Q: The target is a histidine kinase, with this sequence: MSDAPLERRELLHQLRNRLNVMGFALYALRSDSSKPMETLRSAHQSATALLNQLGEQERAAERGQDAPTDAASRDTVGN

The starting antibody Fv, numbered sequentially along its heavy (H:) and light (L:) chains, is: VH: EVQLVQSGAEVKKPGSSVKVSCKASGGTLSNYEVSWVRQAPGQGLEWMGGIQPIYGIANYAQKFQGRVTITADESTSTAYMELSSLRSEDTAVYYCARDGTDPLYLDIWGQGTLVTVSS VL: NFMLTQPHSVSESPGKTVTISCTRSSGSIGDNSVYWYQQRPGSAPTTVIYRNSERPSGVPDRFSGSIDSSSNSASLTISGLKTEDEADYYCQSMDDIRYIAVFGGGTKLTVL

The predicted pose of the binder on its target:
């Protein structure tokens, strides 16, 4: 098996699992409003948003895996 | 090959507490999340809470916050769930489950422990 | 938080195909993986689908899972129904705001 999108999909799952473990702990400590804790929550939220964006990109790529990207590859001749 | 073996059935009176144990056989609970799920007779599955034993961090469903305490003993590979102030509507089968590769995915389940709360 | 809504019961004849839906009330069904559990009377649940569409070892390939973003739902499909498939089926996903497991209400499958 040498499909790079499948390897990225598994890596994204593993990253999400690590963020969710962190999120579980941060939620259990939700009453701690100290500055270090708020910094961790903000960083975790930002990392989660980036991972969601990567996951959405990966799902879109799976739909177009066997076809060239539309606008750039064929249509650049006619620009 | 990993099995979760739970303590036996219990009959309790209203107002008392129950503590159910869940021991991993053929494996460990460390580095996993352990959940407790209950099922009242004829009803669906209801997640009560979970624990990350290596960190000692527990999280609870809002409905059970304040009445449930989930703990773990890494040295014996055993998790515990204690439910206090029992009512008749707490009569249910209580399951423990260990996650697999995904947090809160309930991969391996114990056999269940029937807790009956009656006068 | 969100709810996962399943039909209370479905029935179908042996050899036919049934689909059990699992609709998420708020947020996206795609935010976290959906898992499907089978529970026979008197037994603990066992997994039939994990991560939306994957089968654990030992689960027949007539069990399949899918996600539909447009209806905000997951589906469990069982083809070639056998009488041994008669059970309760639960979908489950994670609430990644509170980091709790959320179960659907369960679907009783009758094979007649």
């Amino acid at each position: 098996m040498s499909d790079a999108p499948l390897e990225r999909r598994e890596l994204l799952h593993q990253l999400r699992n690590r963020l969710n473990v962190m999120g579980f702990a941060l939620y259990a400590l939700r009453s701690d409003s100290s500055k270090p804790m708020e910094t961790l929550r903000s960083a975790h939220q930002s990392a989660t948003a980036l991972l969601n964006q990567l996951g959405e990109q990966e799902r879109a790529a799976e739909r177009g895996q066997d076809a060239p990207t539309d606008a750039a590859s064929r249509d650049t001749v006619g620009n | 090959e990993v099995q979760l073996v739970q303590s036996g059935a219990e009959v309790k009176k209203p107002g008392s507490s129950v503590k159910v144990s869940c021991k991993a056989s053929g494996g460990t609970l460390s580095n996993y999340e352990v959940s407790w799920v209950r099922q009242a007779p004829g009803q669906g599955l209801e997640w009560m809470g979970g624990i990350q034993p290596i960190y000692g961090i527990a999280n609870y469903a809002q409905k059970f916050q304040g009445r449930v305490t989930i703990t773990a003993d890494e040295s014996t590979s055993t998790a515990y769930m204690e439910l206090s102030s029992l009512r008749s509507e707490d009569t249910a089968v209580y399951y423990c489950a260990r996650d697999g590769t995904d947090p809160l995915y309930l991969d391996i389940w114990g056999q269940g422990t029937l807790v009956t709360v009656s006068s | 938080n969100f709810m996962l809504t399943q039909p209370h019961s479905v029935s179908e004849s042996p050899g036919k195909t049934v689909t059990i839906s699992c609709t998420r009330s708020s947020g996206s069904i795609g935010d976290n993986s959906v898992y499907w559990y089978q529970q026979r009377p008197g037994s603990a649940p066992t997994t039939v689908i994990y991560r939306n569409s994957e089968r654990p070892s030992g689960v027949p390939d007539r069990f399949s899972g899918s996600i539909d973003s447009s209806s905000n739902s997951a589906s469990l499909t069982i083809s070639g129904l056998k009488t041994e498939d008669e059970a309760d089926y639960y979908c489950q996903s994670m609430d990644d705001i509170r980091y709790i497991a959320v179960f659907g209400g369960g679907t009783k499958l009758t094979v007649l």

A: All structures and effects on binding here come from a structure prediction model, so they are plausible estimates rather than measurements.

Q: What does H:Gln52Leu do in the first round?

A: H:Gln52 lies in CDR-H2, and its contacts are unknown because the starting design cannot be placed reliably on the target. With leucine, predicted binding is far stronger, and this variant becomes the current lead. The new side chain rests against Phe24 on a target helix. A nonpolar side chain probably suits that aromatic ring better than a polar amide, which is costly to bury without hydrogen-bond partners.

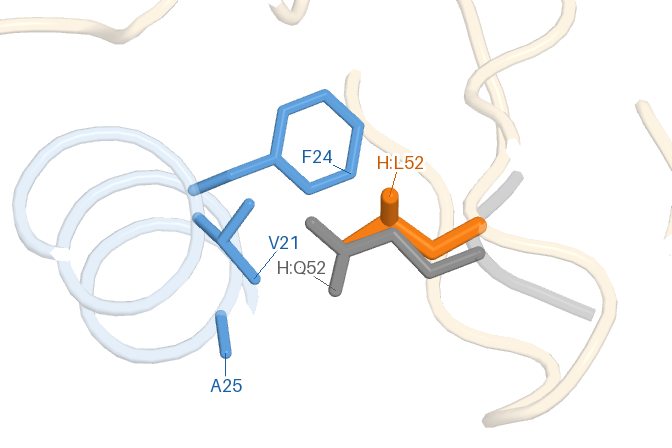
H:Gln52Leu is shown near target Val21, Phe24 and Ala25, with the old side chain in gray, the new one in orange and target residues in blue. Throughout, dashed lines are the polar contacts of just the one model drawn; the text counts only contacts that most of the models share.

Q: How does L:Gly30Leu compare with that lead?

A: In CDR-L1, L:Gly30 makes a backbone hydrogen bond to target Arg59. The mutation is predicted to be tolerated, with no real gain, so the lead stays. Leucine only grazes Arg59, the pose shifts, and L:Asp31 loses its backbone hydrogen bond to target Arg16. The contacts do not explain why these losses cost so little.

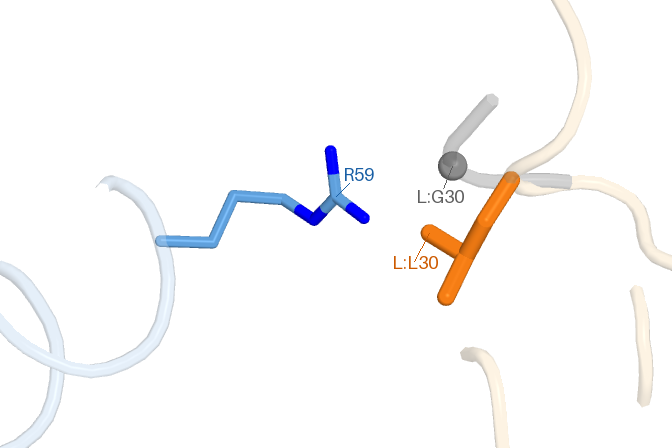
L:Gly30Leu is shown with target Arg59.

Q: What about H:Leu52Tyr, back in CDR-H2?

A: The leucine there sits against target Phe24. Predicted binding is about the same with tyrosine, and leucine is kept. Tyrosine touches both Phe24 and Val21 of the target, which suggests that either an aliphatic or an aromatic group can cover this hydrophobic patch.

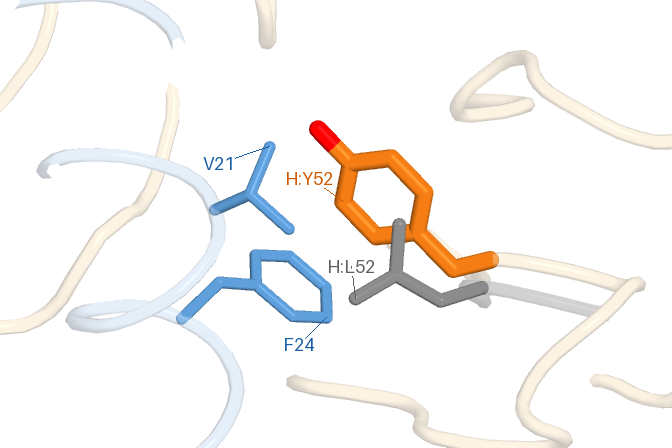
H:Leu52Tyr appears beside target Val21 and Phe24.

Q: What happens with L:Arg98Asn?

A: L:Arg98, in CDR-L3, lies against target Tyr27. This mutation is predicted to be damaging and is not carried forward. Asparagine still touches Tyr27 and even forms a hydrogen bond with it. That bond may be too little compensation for losing the broad surface that arginine can lay over a ring.

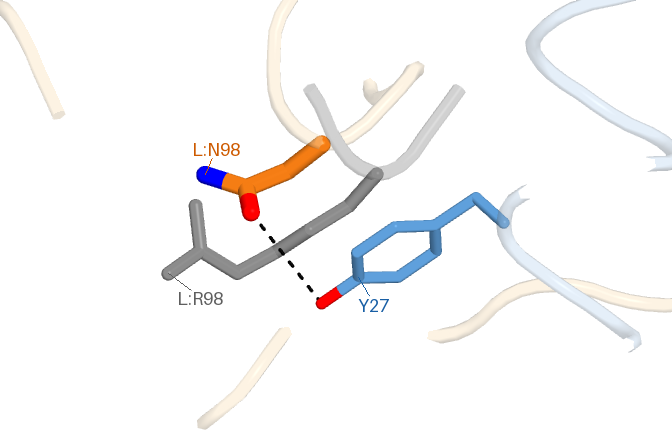
L:Arg98Asn is drawn with target Tyr27.

Q: And at the neighboring position, L:Tyr99Arg?

A: L:Tyr99 of CDR-L3 nestles against target Asn20, Gly23 and Phe24. Predicted binding is far weaker with arginine, so the lead is unchanged. The variant has no reliable placement from which to read contacts. Since Gly23 has no side chain, it probably leaves a hollow on the helix that a flat ring fills better than a flexible, charged group.

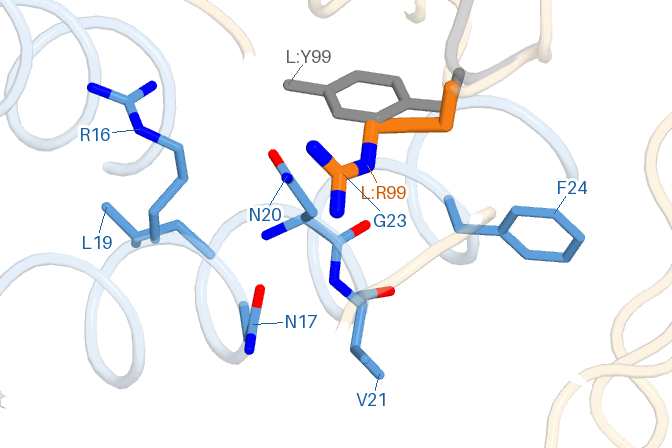
L:Tyr99Arg is overlaid on the lead's pose, among target residues including Asn20, Gly23 and Phe24.

Q: How does the round with L:Asp96Glu go?

A: L:Asp96, also in CDR-L3, only brushes target Thr48 and Asn52. The longer acid is predicted to be tolerated but does not displace the lead. Glutamate finds no lasting target contact. Elsewhere, H:Tyr32 gains packing against target Asn17 and Val21 and a hydrogen bond to Arg18, while L:Gly30 loses its bond to target Arg59. These changes may roughly cancel.

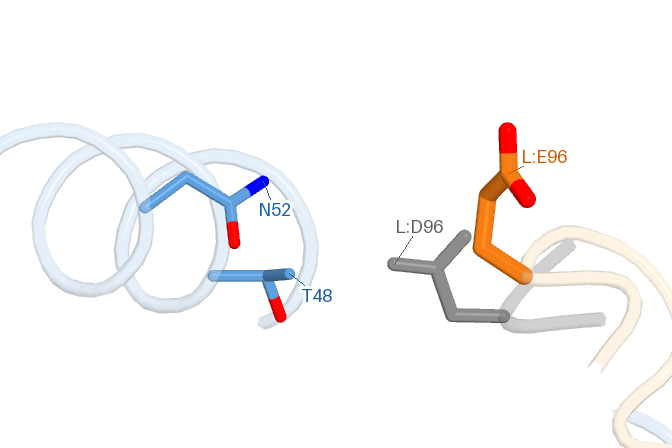
L:Asp96Glu is shown near target Thr48 and Asn52.

Q: What does L:Tyr99Ser do?

A: It replaces the ring that covers target Asn20, Gly23 and Phe24. This is predicted to be severely damaging, and tyrosine stays. No dependable bound arrangement emerges. Serine retains a hydroxyl and arginine offers bulk, yet neither substitutes, so the aromatic ring is probably what matters.

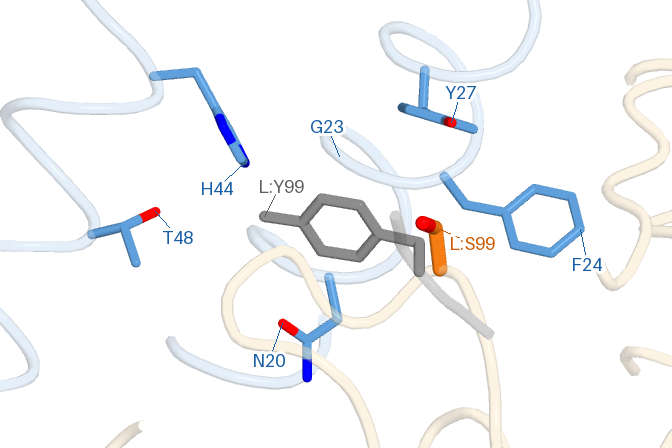
L:Tyr99Ser is overlaid on the lead's pose, with target Asn20, Gly23, Phe24, Tyr27, His44 and Thr48.

Q: And L:Arg98Tyr?

A: This is again the arginine resting on target Tyr27. Predicted binding is essentially unchanged, and the lead keeps arginine. Tyrosine preserves the Tyr27 contact, although H:Asn59 loses its hydrogen bond to the backbone of target Ala28. Taken with the asparagine variant, this suggests that side-chain size matters more here than positive charge.

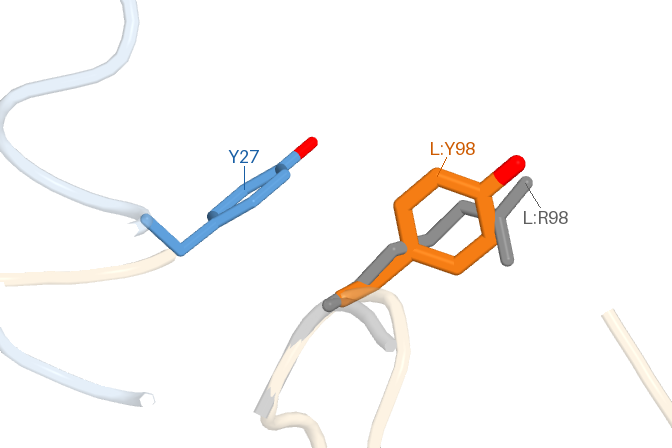
L:Arg98Tyr appears next to target Tyr27.

Q: What comes of L:Met94Phe?

A: L:Met94, in CDR-L3, presses against target Asn20. With phenylalanine, predicted binding is much weaker, and the mutation is dropped. The antibody can no longer be positioned with confidence. A rigid ring may not fit a space to which the slender, flexible methionine can adapt.

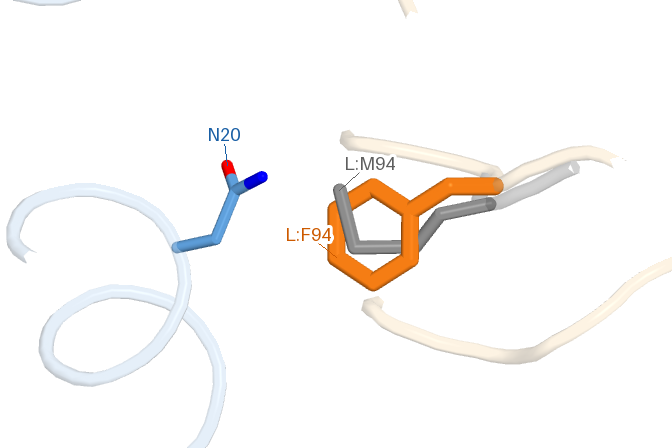
L:Met94Phe is drawn with target Asn20.

Q: What about a smaller residue there, L:Met94Ser?

A: The starting point is the same methionine against target Asn20. Serine too is predicted to be severely damaging, so methionine remains. Again there is no trustworthy pose. Serine probably leaves a gap where phenylalanine crowds, which would make this a position with narrow requirements for size and shape.

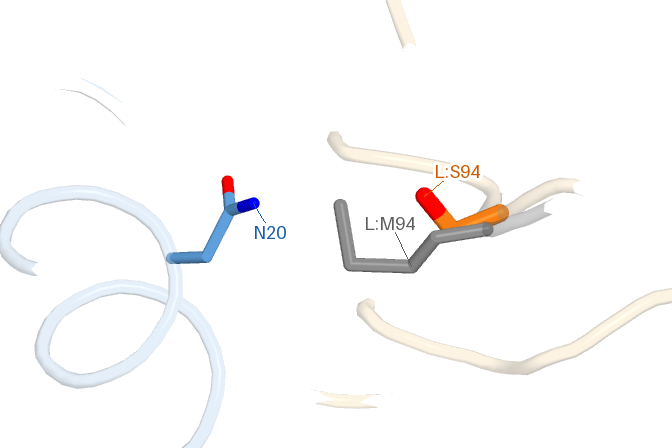
L:Met94Ser is shown beside target Asn20.

Q: How does L:Ser33His fare?

A: L:Ser33 of CDR-L1 makes only glancing contact with target His13. Predicted binding becomes far weaker, and serine is retained. The variant's contacts are too uncertain to describe, but an imidazole ring may crowd His13 or the neighboring antibody loops. A residue with little contact does not necessarily have room to grow.

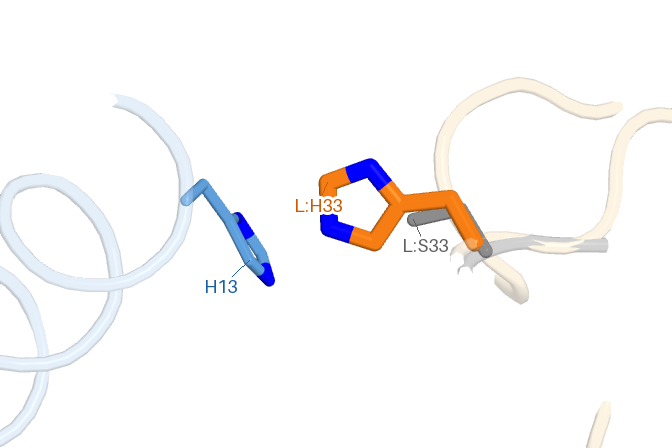
L:Ser33His appears with target His13.

Q: On the heavy chain, what is the effect of H:Asn59Trp?

A: H:Asn59, in CDR-H2, lies against target Phe24 and Ala28 and hydrogen-bonds to the backbone of both. Tryptophan is predicted to be highly damaging and is not adopted. The complex loses any well-defined pose. Backbone hydrogen bonds demand precise geometry, which a bulky indole is unlikely to reproduce in the space of a small amide.

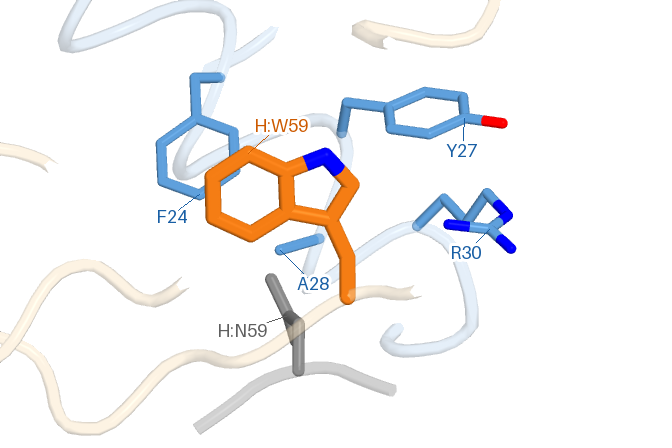
H:Asn59Trp is shown with target Phe24, Tyr27, Ala28 and Arg30.

Q: What happens in the round with L:Ile100Gln?

A: L:Ile100, in CDR-L3, has no consistent contact with the target. The mutation is predicted to be advantageous, and it joins H:Gln52Leu in the current lead. Glutamine just reaches target Tyr27, a touch too light to explain the gain alone. A polar side chain may also be better suited to the edge of the interface.

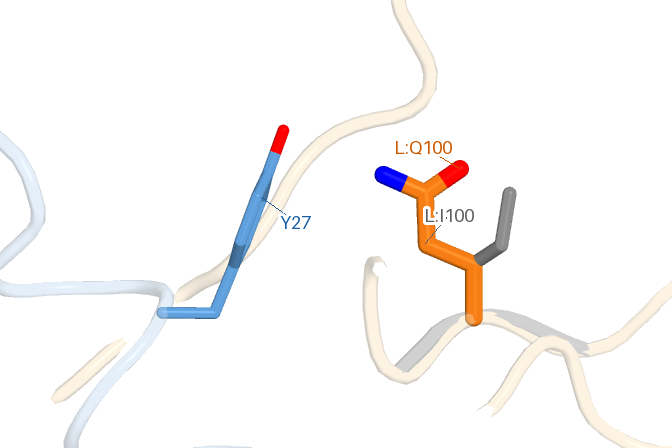
L:Ile100Gln is drawn near target Tyr27.

Q: How does H:Asp107Glu compare with this lead?

A: H:Asp107, in CDR-H3, likewise makes no lasting target contact. Predicted binding is weaker with glutamate, so aspartate stays. Glutamate does not engage the target either, leaving the result unexplained by contacts. One possibility is that the extra methylene disturbs the shape of the loop.

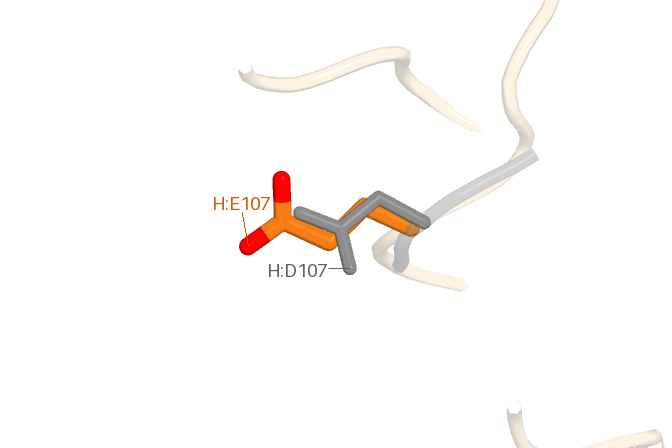
H:Asp107Glu is shown with no target residue near enough to draw.

Q: And H:Glu33Leu?

A: H:Glu33 of CDR-H1 sits against target Phe24. Leucine is predicted to be advantageous, and this variant becomes the current lead. It touches the same ring, so the likely benefit is better-matched chemistry: a nonpolar contact replaces a carboxylate that is costly to shield from water.

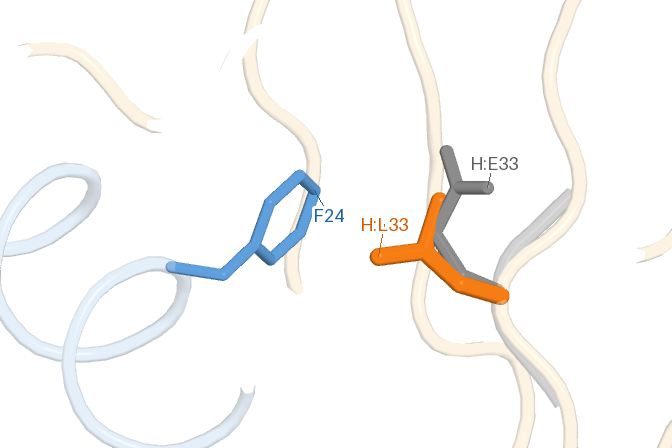
H:Glu33Leu appears beside target Phe24.

Q: Which design ranks highest overall?

A: The one carrying H:Glu33Leu/H:Gln52Leu/L:Ile100Gln. Its predicted binding is far stronger than that of the start, although the modelled interface is only moderately certain.

Its sequence is: VH: EVQLVQSGAEVKKPGSSVKVSCKASGGTLSNYLVSWVRQAPGQGLEWMGGILPIYGIANYAQKFQGRVTITADESTSTAYMELSSLRSEDTAVYYCARDGTDPLYLDIWGQGTLVTVSS VL: NFMLTQPHSVSESPGKTVTISCTRSSGSIGDNSVYWYQQRPGSAPTTVIYRNSERPSGVPDRFSGSIDSSSNSASLTISGLKTEDEADYYCQSMDDIRYQAVFGGGTKLTVL

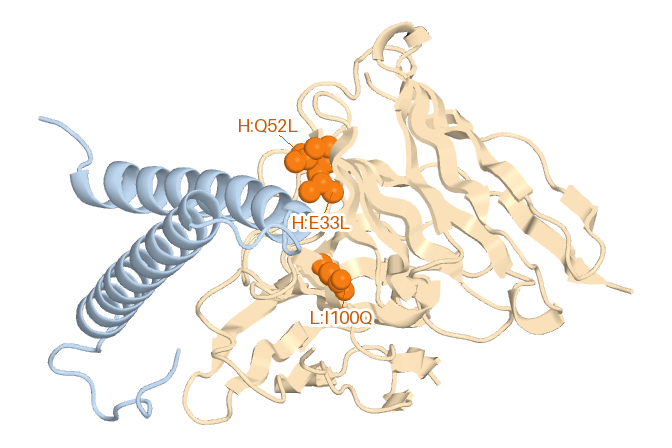
The whole final complex is shown with the target in pale blue, the binder in pale orange and the side chains of H:Glu33Leu/H:Gln52Leu/L:Ile100Gln as orange spheres.

Q: What does this target want from a binder?

A: The predictions favor hydrophobic cover around target Phe24: leucine at H:33 and leucine or tyrosine at H:52, with H:Ile57 alongside. They also favor the ring of L:Tyr99 over target Asn20, Gly23 and Phe24, the flexible L:Met94 against Asn20, and the compact H:Asn59 bonding to the target backbone. Near target Tyr27, they prefer a large side chain at L:98, either arginine or tyrosine, and glutamine over isoleucine at L:100.

Polar contacts complete the modelled interface. H:Thr101 and H:Asp102 hydrogen-bond to target Asn17, and L:Asn32 to target Asn20, while L:Asp31 and L:Arg51 form salt bridges with target Arg59 and Glu10, respectively. No round varies these residues, so their individual importance is unknown.

The predictions argue against glutamate at H:33 or glutamine at H:52, trading the L:Tyr99 ring for a small or charged group, and putting phenylalanine or serine at L:94. They also disfavor added bulk at L:Ser33 or H:Asn59, shortening L:Arg98 to asparagine, and lengthening H:Asp107 to glutamate, even though that residue lies away from the target.